Nanobody mutations at the surface of an E. coli NleG effector

A leucine in a surface loop, just after a proline, was the most distinctive residue of this site: the starting nanobody both packed against it and hydrogen-bonded to its backbone. The target was an NleG family protein, a type III secretion effector from Escherichia coli.

Target sequence: RSTSKTPSYTKSVSWQHHPQSQESIQDKISQCKFPVSSGNFQCPPESIQCPITLERPEEGVFVKNSDSSAVCTLFDVDALSRVVNDGSVHPLTRAPITPSMIVKPEECKYDPARGSFIIKDS

Starting nanobody: EVQLVESGGGLVQPGGSLRLSCAASGFTLSDYMNSWVRQAPGKGLEWIGRIFFDGSKLYNPSLKSLVTISRDNSKNTLYLQMNSLRAEDTATYYCATYGIDDDDERLEYWGQGTTVTVSS

This is the structural model for those sequences.
Amino acid sequence: RSTSKTPSYTKSVSWQHHPQSQESIQDKISQCKFPVSSGNFQCPPESIQCPITLERPEEGVFVKNSDSSAVCTLFDVDALSRVVNDGSVHPLTRAPITPSMIVKPEECKYDPARGSFIIKDS
Amino acid sequence: EVQLVESGGGLVQPGGSLRLSCAASGFTLSDYMNSWVRQAPGKGLEWIGRIFFDGSKLYNPSLKSLVTISRDNSKNTLYLQMNSLRAEDTATYYCATYGIDDDDERLEYWGQGTTVTVSS
Repeated sequence: RSTSKTPSYTKSVSWQHHPQSQESIQDKISQCKFPVSSGNFQCPPESIQCPITLERPEEGVFVKNSDSSAVCTLFDVDALSRVVNDGSVHPLTRAPITPSMIVKPEECKYDPARGSFIIKDS
Repeated sequence: EVQLVESGGGLVQPGGSLRLSCAASGFTLSDYMNSWVRQAPGKGLEWIGRIFFDGSKLYNPSLKSLVTISRDNSKNTLYLQMNSLRAEDTATYYCATYGIDDDDERLEYWGQGTTVTVSS
């Protein structure tokens, strides 16, 4: 019978076609990005260079090395966004990038013993 | 033993083209992020571009129209094609390879470099 479910909307719509994980990752990058300056952290200058660009980012974002890792890498936002758009693997570890791996700067601190940024203890 | 060896540098006229090679041994290039980086005389390191595990690429925006990176996995070799060369492209060109291991330790391999001189 004629239970025609006409969606009332024409197909003009606006199918919101989002790649599922990449858009969540891009949202987290936007939420967690921050202006990087030489005074943000007590660390050597080379520790605030993006490993993709080899430069200190103007806007940076911390990404955990994997979902289970407490160690973070600072990336330039534009460079990371392009990597995420082309694929969803961490450039240095090959771990899949998930939204929970993208963290705010206040969640991180520099660990001089390891020579890297880590997630603060809770 | 891990080794990266660049070749193909030399003297080239302005406007010319040059293809650099980086042969890897002792490890598989496609297991890592690979990079071309250059250092002009008296200047710091400047990244040229990266090629990632899956073959996707990211270029320094200031160089994007001038360079092409490729990797031939059957030869375990990374390439840099450079076009429309100018005097300011005179530099030592290095290939480098980066990763982070399961202990969160950074791995970083560099070649010794090949020198490109662009002279009018």

All structures and binding outcomes here were computed, and none was measured. Numbering runs sequentially along each chain and follows no antibody scheme. Target residues are always labelled as such, and the rest belong to the nanobody. Each mutant was made from and compared with the parent sequence, meaning the best design up to that point.

1. D104N removed the charge from a CDR3 aspartate that hydrogen-bonded to target N65 and S69 and rested against target V71. The mutation was predicted to diminish binding and was dropped. No reliable binding pose emerged. Asparagine is nearly the same size as aspartate, so the loss may reflect a need for the negative charge or for two hydrogen-bond-accepting oxygens.

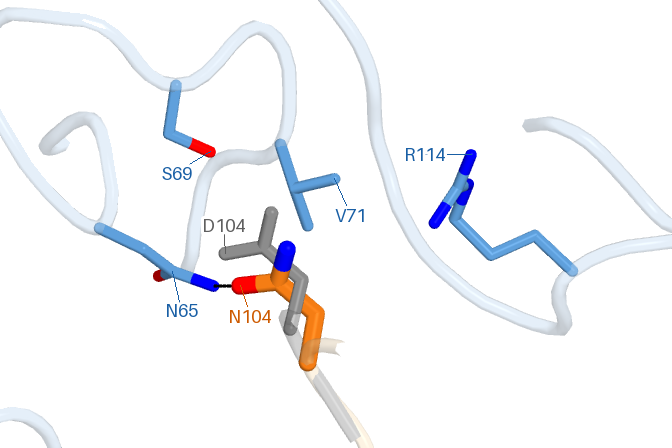
D104N is shown with the old side chain in gray, the new one in orange, and target N65, S69, V71 and R114 in blue. Each close-up shows one of several predicted models, with close polar atoms joined by dashes; the discussion ignores those that don't recur across predictions.

2. R50L and D104L put leucine at two charged positions. R50 in CDR2 had hydrogen-bonded to the backbone of target P51 and I52, while D104 had bonded to target N65 and S69. By the model, this mutant was far less likely to bind, and the parent sequence stayed. Its placement on the target was uncertain. A leucine side chain cannot make the bonds of D104, a plausible cost, although the share due to R50L could not be separated.

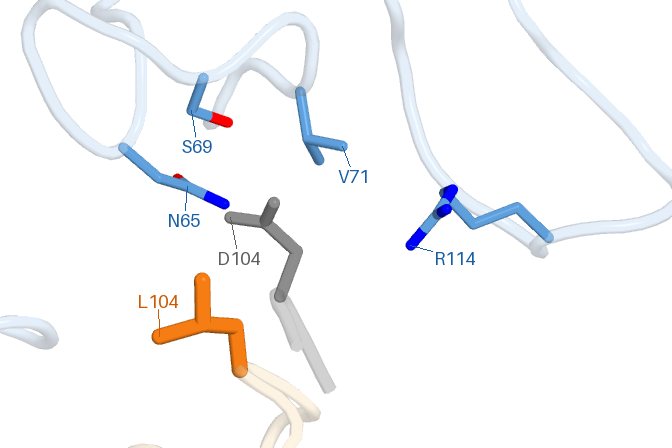
D104L is laid onto the parent's pose beside target N65, S69, V71 and R114.

3. R106L replaced a CDR3 arginine that only grazed target T73. Predicted binding was essentially unchanged, so the mutant was not adopted. L106 found no lasting partner, and F53 lost its contact with target L92. The arginine's charge apparently contributed little here.

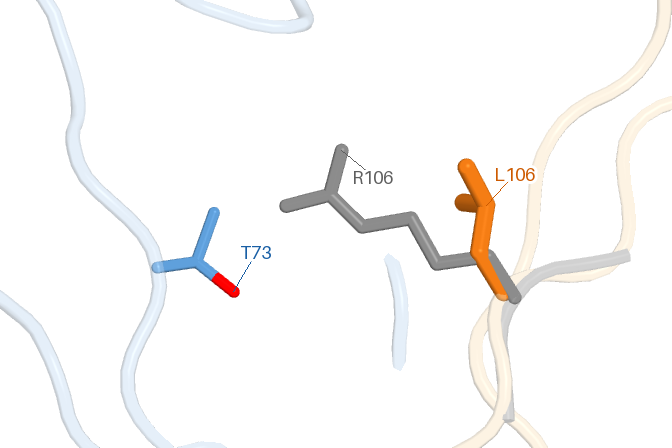
R106L is shown with target T73.

4. S56T added a methyl group to a CDR2 serine at the edge of target D86, and G99Y put a ring on a CDR3 glycine that brushed target L92. Together they were predicted to improve binding, and both entered the parent sequence. T56 and L58 now packed against target V83, and F52 reached target I52, while Y99 still only skimmed target L92. Better nonpolar packing on the target helix may have helped, or tyrosine may have restrained CDR3 where glycine left it flexible.

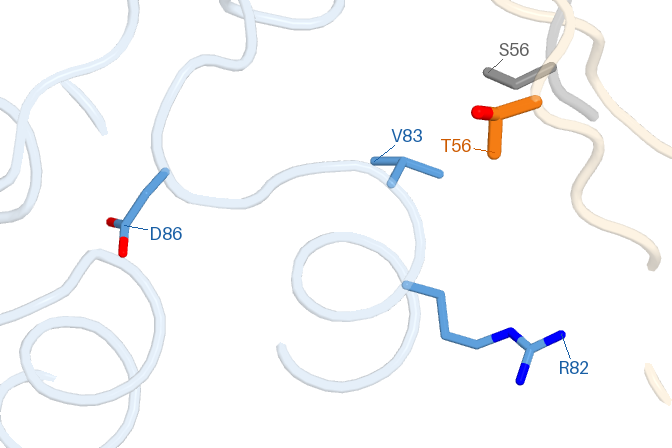
S56T is shown beside target R82, V83 and D86.

5. Y99G removed the ring that lightly touched target L92, and I100V shortened an isoleucine lying against target N65, L92 and T93. The mutant was predicted to bind much more weakly and was discarded. V100 kept the backbone hydrogen bond to target L92 but no longer reached target N65. The contacts of F52 with target I52 and L58 with target V83 also went, and M33 shifted from target L92 to target P91. A looser CDR3 and poorer filling at position 100 were both possible causes.

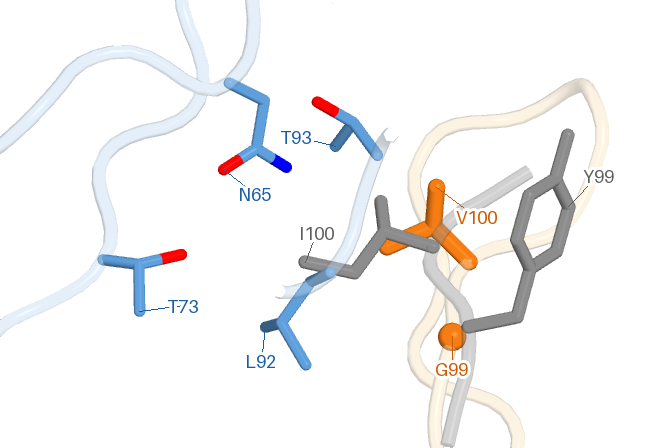
I100V and Y99G are shown with target N65, T73, L92 and T93.

6. F53Y, Y98I and R106L came together. F53 in CDR2 had lain against target V89, P91 and R94, Y98 had just reached target L92, and R106 in this parent rested on target P51. The combination was predicted to boost binding, and all three were carried forward. Y53 gained a hydrogen bond to the backbone of target V89, while I98 and L106 made only glancing contact with target L92. Tyrosine can add a polar anchor while retaining ring packing, an attractive explanation, but no single mutation could be credited.

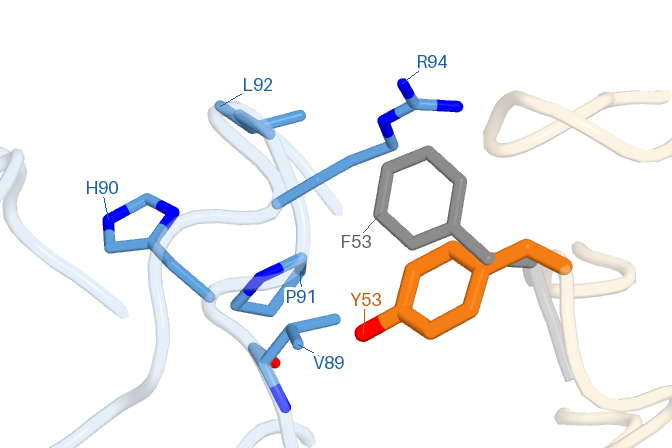
F53Y is shown against target V89, H90, P91, L92 and R94.

7. Y53F, L58K and Y99G altered the tyrosine bonded to target V89, a CDR2 leucine seated on target A79, R82 and V83, and the tyrosine bordering target L92. They were predicted to impair binding severely, and none was kept. The model gave no dependable pose. Lysine would have brought a positive charge to a largely nonpolar helix patch beside target R82, which may have compounded the loss of the Y53 hydroxyl and Y99 ring.

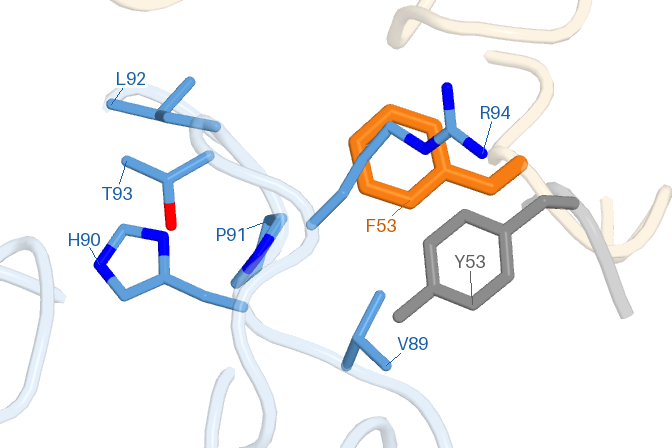
Y53F is shown with target V89, H90, P91, L92, T93 and R94.

8. I100L, D104S and L106I all fell in CDR3. I100 had contacted target N65, L92 and T93, D104 had bonded to target N65 and S69, and L106 had brushed target L92. Binding was predicted to diminish sharply, leaving the parent sequence in place. The new contacts could not be assigned with confidence. Serine is shorter than aspartate and uncharged, and leucine branches differently from isoleucine, so either could have spoiled the fit around target N65.

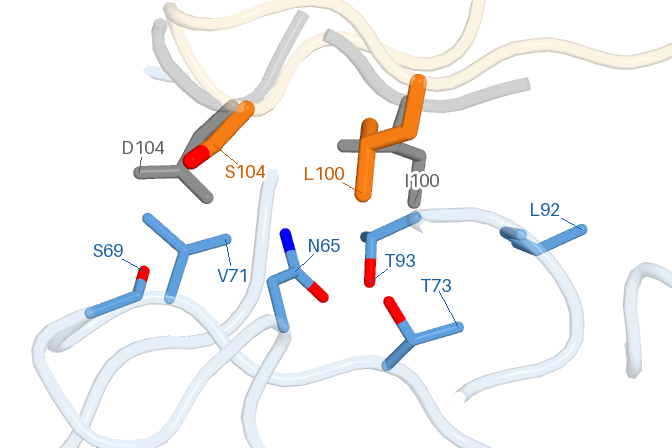
I100L and D104S are shown with target N65, S69, V71, T73, L92 and T93.

9. M33K and F52L changed a CDR1 methionine resting on target L92 and a CDR2 phenylalanine touching target V83 and P91. The model made this mutant much less likely to bind, and it was set aside. It had no trustworthy pose. Burying a lysine charge against a leucine is generally costly, which made M33K a reasonable suspect, though it was not tested alone.

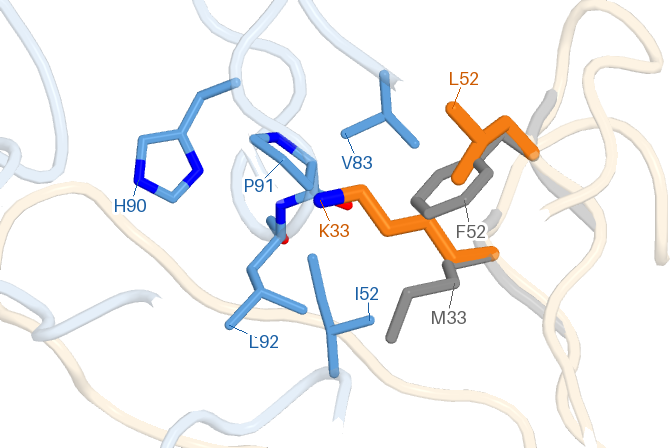
F52L and M33K are laid onto the parent's pose near target I52, V83, H90, P91 and L92.

10. I100L and D104M replaced the isoleucine against target N65, L92 and T93 and the aspartate bonded to target N65 and S69. Far weaker binding was predicted, and the pair was rejected. The binding geometry was unresolved. Asparagine, leucine, serine and methionine at position 104 had each now appeared in a losing mutant, suggesting a preference for the carboxylate. I100L had always accompanied a mutation of D104, so its own effect remained unknown.

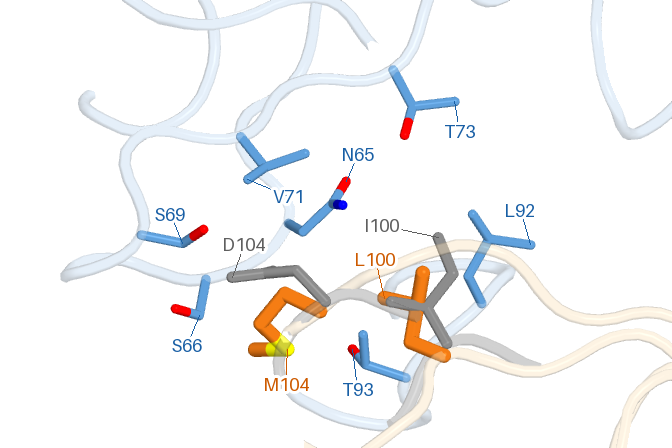
I100L and D104M are shown with target N65, S66, S69, V71, T73, L92 and T93.

11. D54G removed a CDR2 aspartate with no stable target contact, and I98Y restored tyrosine where isoleucine had grazed target L92. This pair was predicted to impair binding and was not retained. G54 stayed clear of the target and Y98 remained peripheral, while F52 gained contact with target I52 and Y53 with target P91. The contacts did not explain the loss, though altered loop shape might.

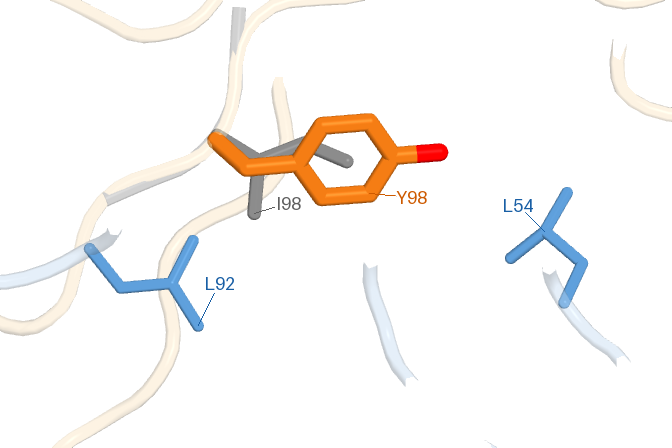
I98Y is shown near target L54 and L92.

12. F52L replaced the ring against target V83 and P91, and Y99W enlarged the one at the fringe of target L92. The mutant was predicted to bind about as tightly as the parent sequence, which was kept. L52 held both contacts, and W99 remained marginal. D54 gained a hydrogen bond to target S88, while M33 lost target L92, among other shifts. Unless opposing effects cancelled, leucine was an adequate substitute at position 52, which pointed further toward M33K as the problem in mutant 9.

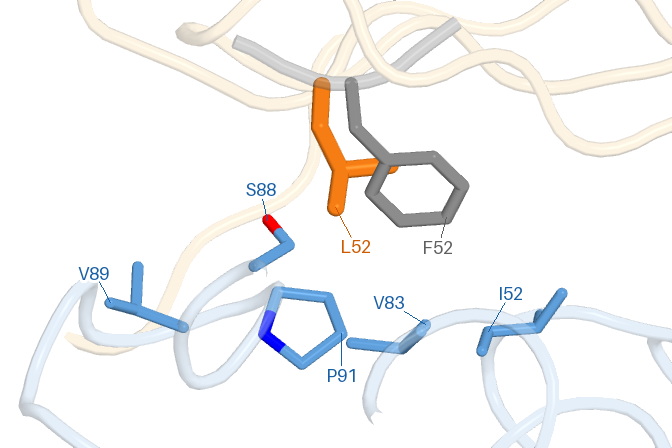
F52L is shown with target I52, V83, S88, V89 and P91.

13. M33Y, F52M and T56S changed the methionine on target L92, the phenylalanine on target V83 and P91, and a threonine now only skimming target R82 and V83. These mutations were predicted to diminish binding greatly and were dropped. Y33 touched target P91 in place of target L92, M52 kept only target V83, and S56 brushed target D86. L58 also lost target V83. The likely cause was a poorer fit across the hydrophobic patch, with no one mutation isolated.

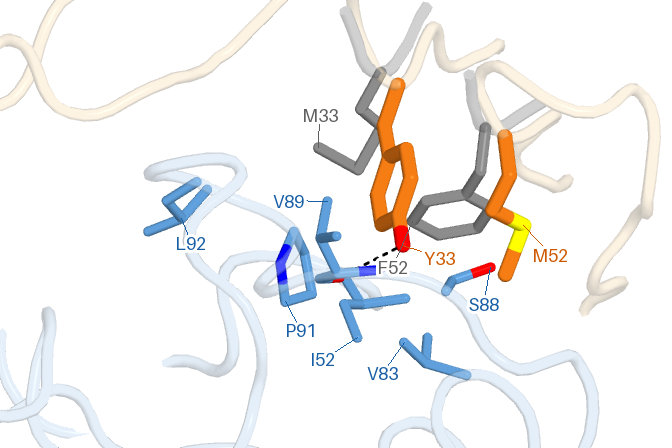
M33Y and F52M are shown with target I52, V83, S88, V89, P91 and L92.

14. Y53F, I98Y and Y99G restored three starting residues. Y53 had bonded to the backbone of target V89, and I98 and Y99 had lightly touched target L92. By the model, the result was far less likely to bind, so the parent sequence stood. F53 still lay against target V89 and R94 but lacked the hydrogen bond, and positions 98 and 99 stayed peripheral. Framework W47 lost its bond to target T53 and its packing with target L54. The missing hydroxyl, a change in CDR3 shape, or both could have been responsible.

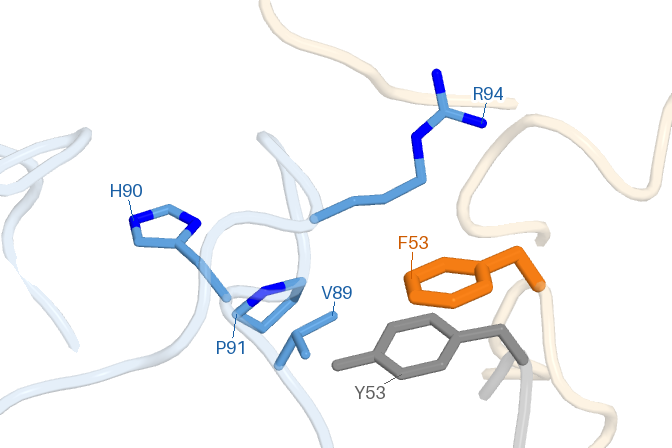
Y53F is shown beside target V89, H90, P91 and R94.

15. R50S shortened the CDR2 arginine that hydrogen-bonded to the backbone of target P51 and I52 and leaned on the latter. The mutant was predicted to bind more tightly and became the parent sequence. S50 hardly reached target I52, but M33 and F52 both closed onto that residue. W47 moved its hydrogen bond from the backbone of target T53 to that of target I52 and gave up contact with target L54. Removing a bulky charged group probably let its neighbours settle around the target isoleucine, outweighing the lost bonds.

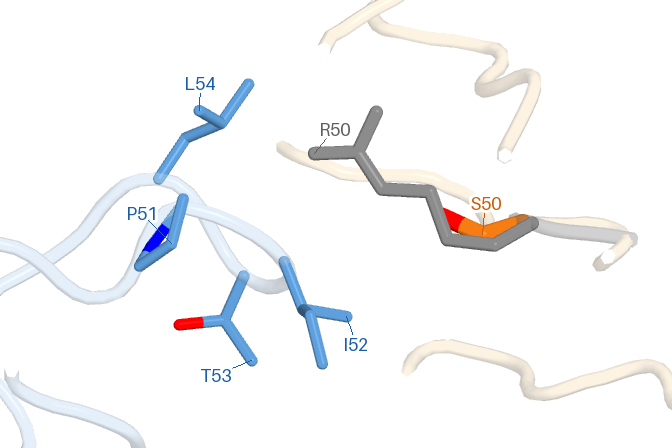
R50S is shown with target P51, I52, T53 and L54.

16. L106M exchanged a CDR3 leucine, now resting on target P51, for a more flexible side chain. Predicted binding stayed about level, and leucine was retained. M106 kept the same contact, while Y53 lost its bond to target V89 and I100 its contact with target T73. Position 106 seemed tolerant, and the result cautioned against treating the Y53 hydrogen bond as essential.

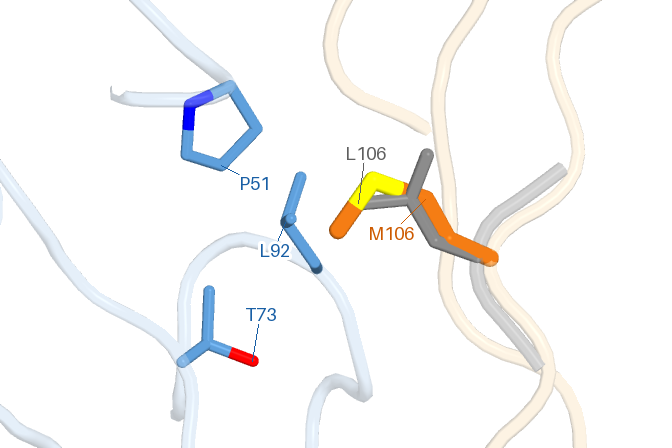
L106M is shown with target P51, T73 and L92.

The best design was mutant 15, which carried R50S, F53Y, S56T, Y98I, G99Y and R106L. It had a confidently modelled interface and was predicted to bind much more tightly than the starting nanobody.

Final sequence: EVQLVESGGGLVQPGGSLRLSCAASGFTLSDYMNSWVRQAPGKGLEWIGSIFYDGTKLYNPSLKSLVTISRDNSKNTLYLQMNSLRAEDTATYYCATIYIDDDDELLEYWGQGTTVTVSS

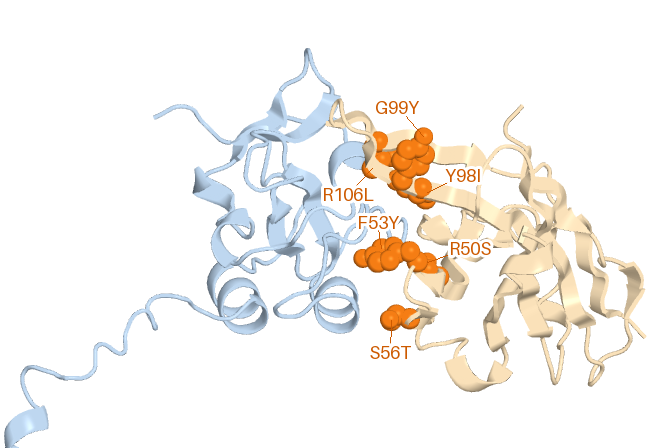
The final complex is shown with the target in pale blue, the nanobody in pale orange, and side chains that differ from the start as orange spheres.

The predictions favored a broad hydrophobic face with polar anchors at its edges. M33 and F52 covered target I52, V83, P91 and L92 between them, and L58 sat on the target helix. Framework V37, W47 and W110 met target I52 through L54. I100 packed against target L92 and bonded to its backbone. The polar anchors were D104 at target N65 and S69, Y53 at target V89, and a salt bridge from D31 to target R94 that no mutation tested.

Single mutations gave the clearest predicted preferences: aspartate at 104, serine over arginine at 50, and latitude at 106. Combined mutations suggested keeping methionine at 33, phenylalanine or leucine at 52, tyrosine at 53, threonine at 56, leucine at 58, isoleucine at 98 and 100, and an aromatic residue at 99. By the model, the clearest thing to avoid was losing the carboxylate at 104. Lysine at 33 or 58, glycine at 99 and valine at 100 also appeared in mutants predicted to bind far more weakly, although always alongside other mutations.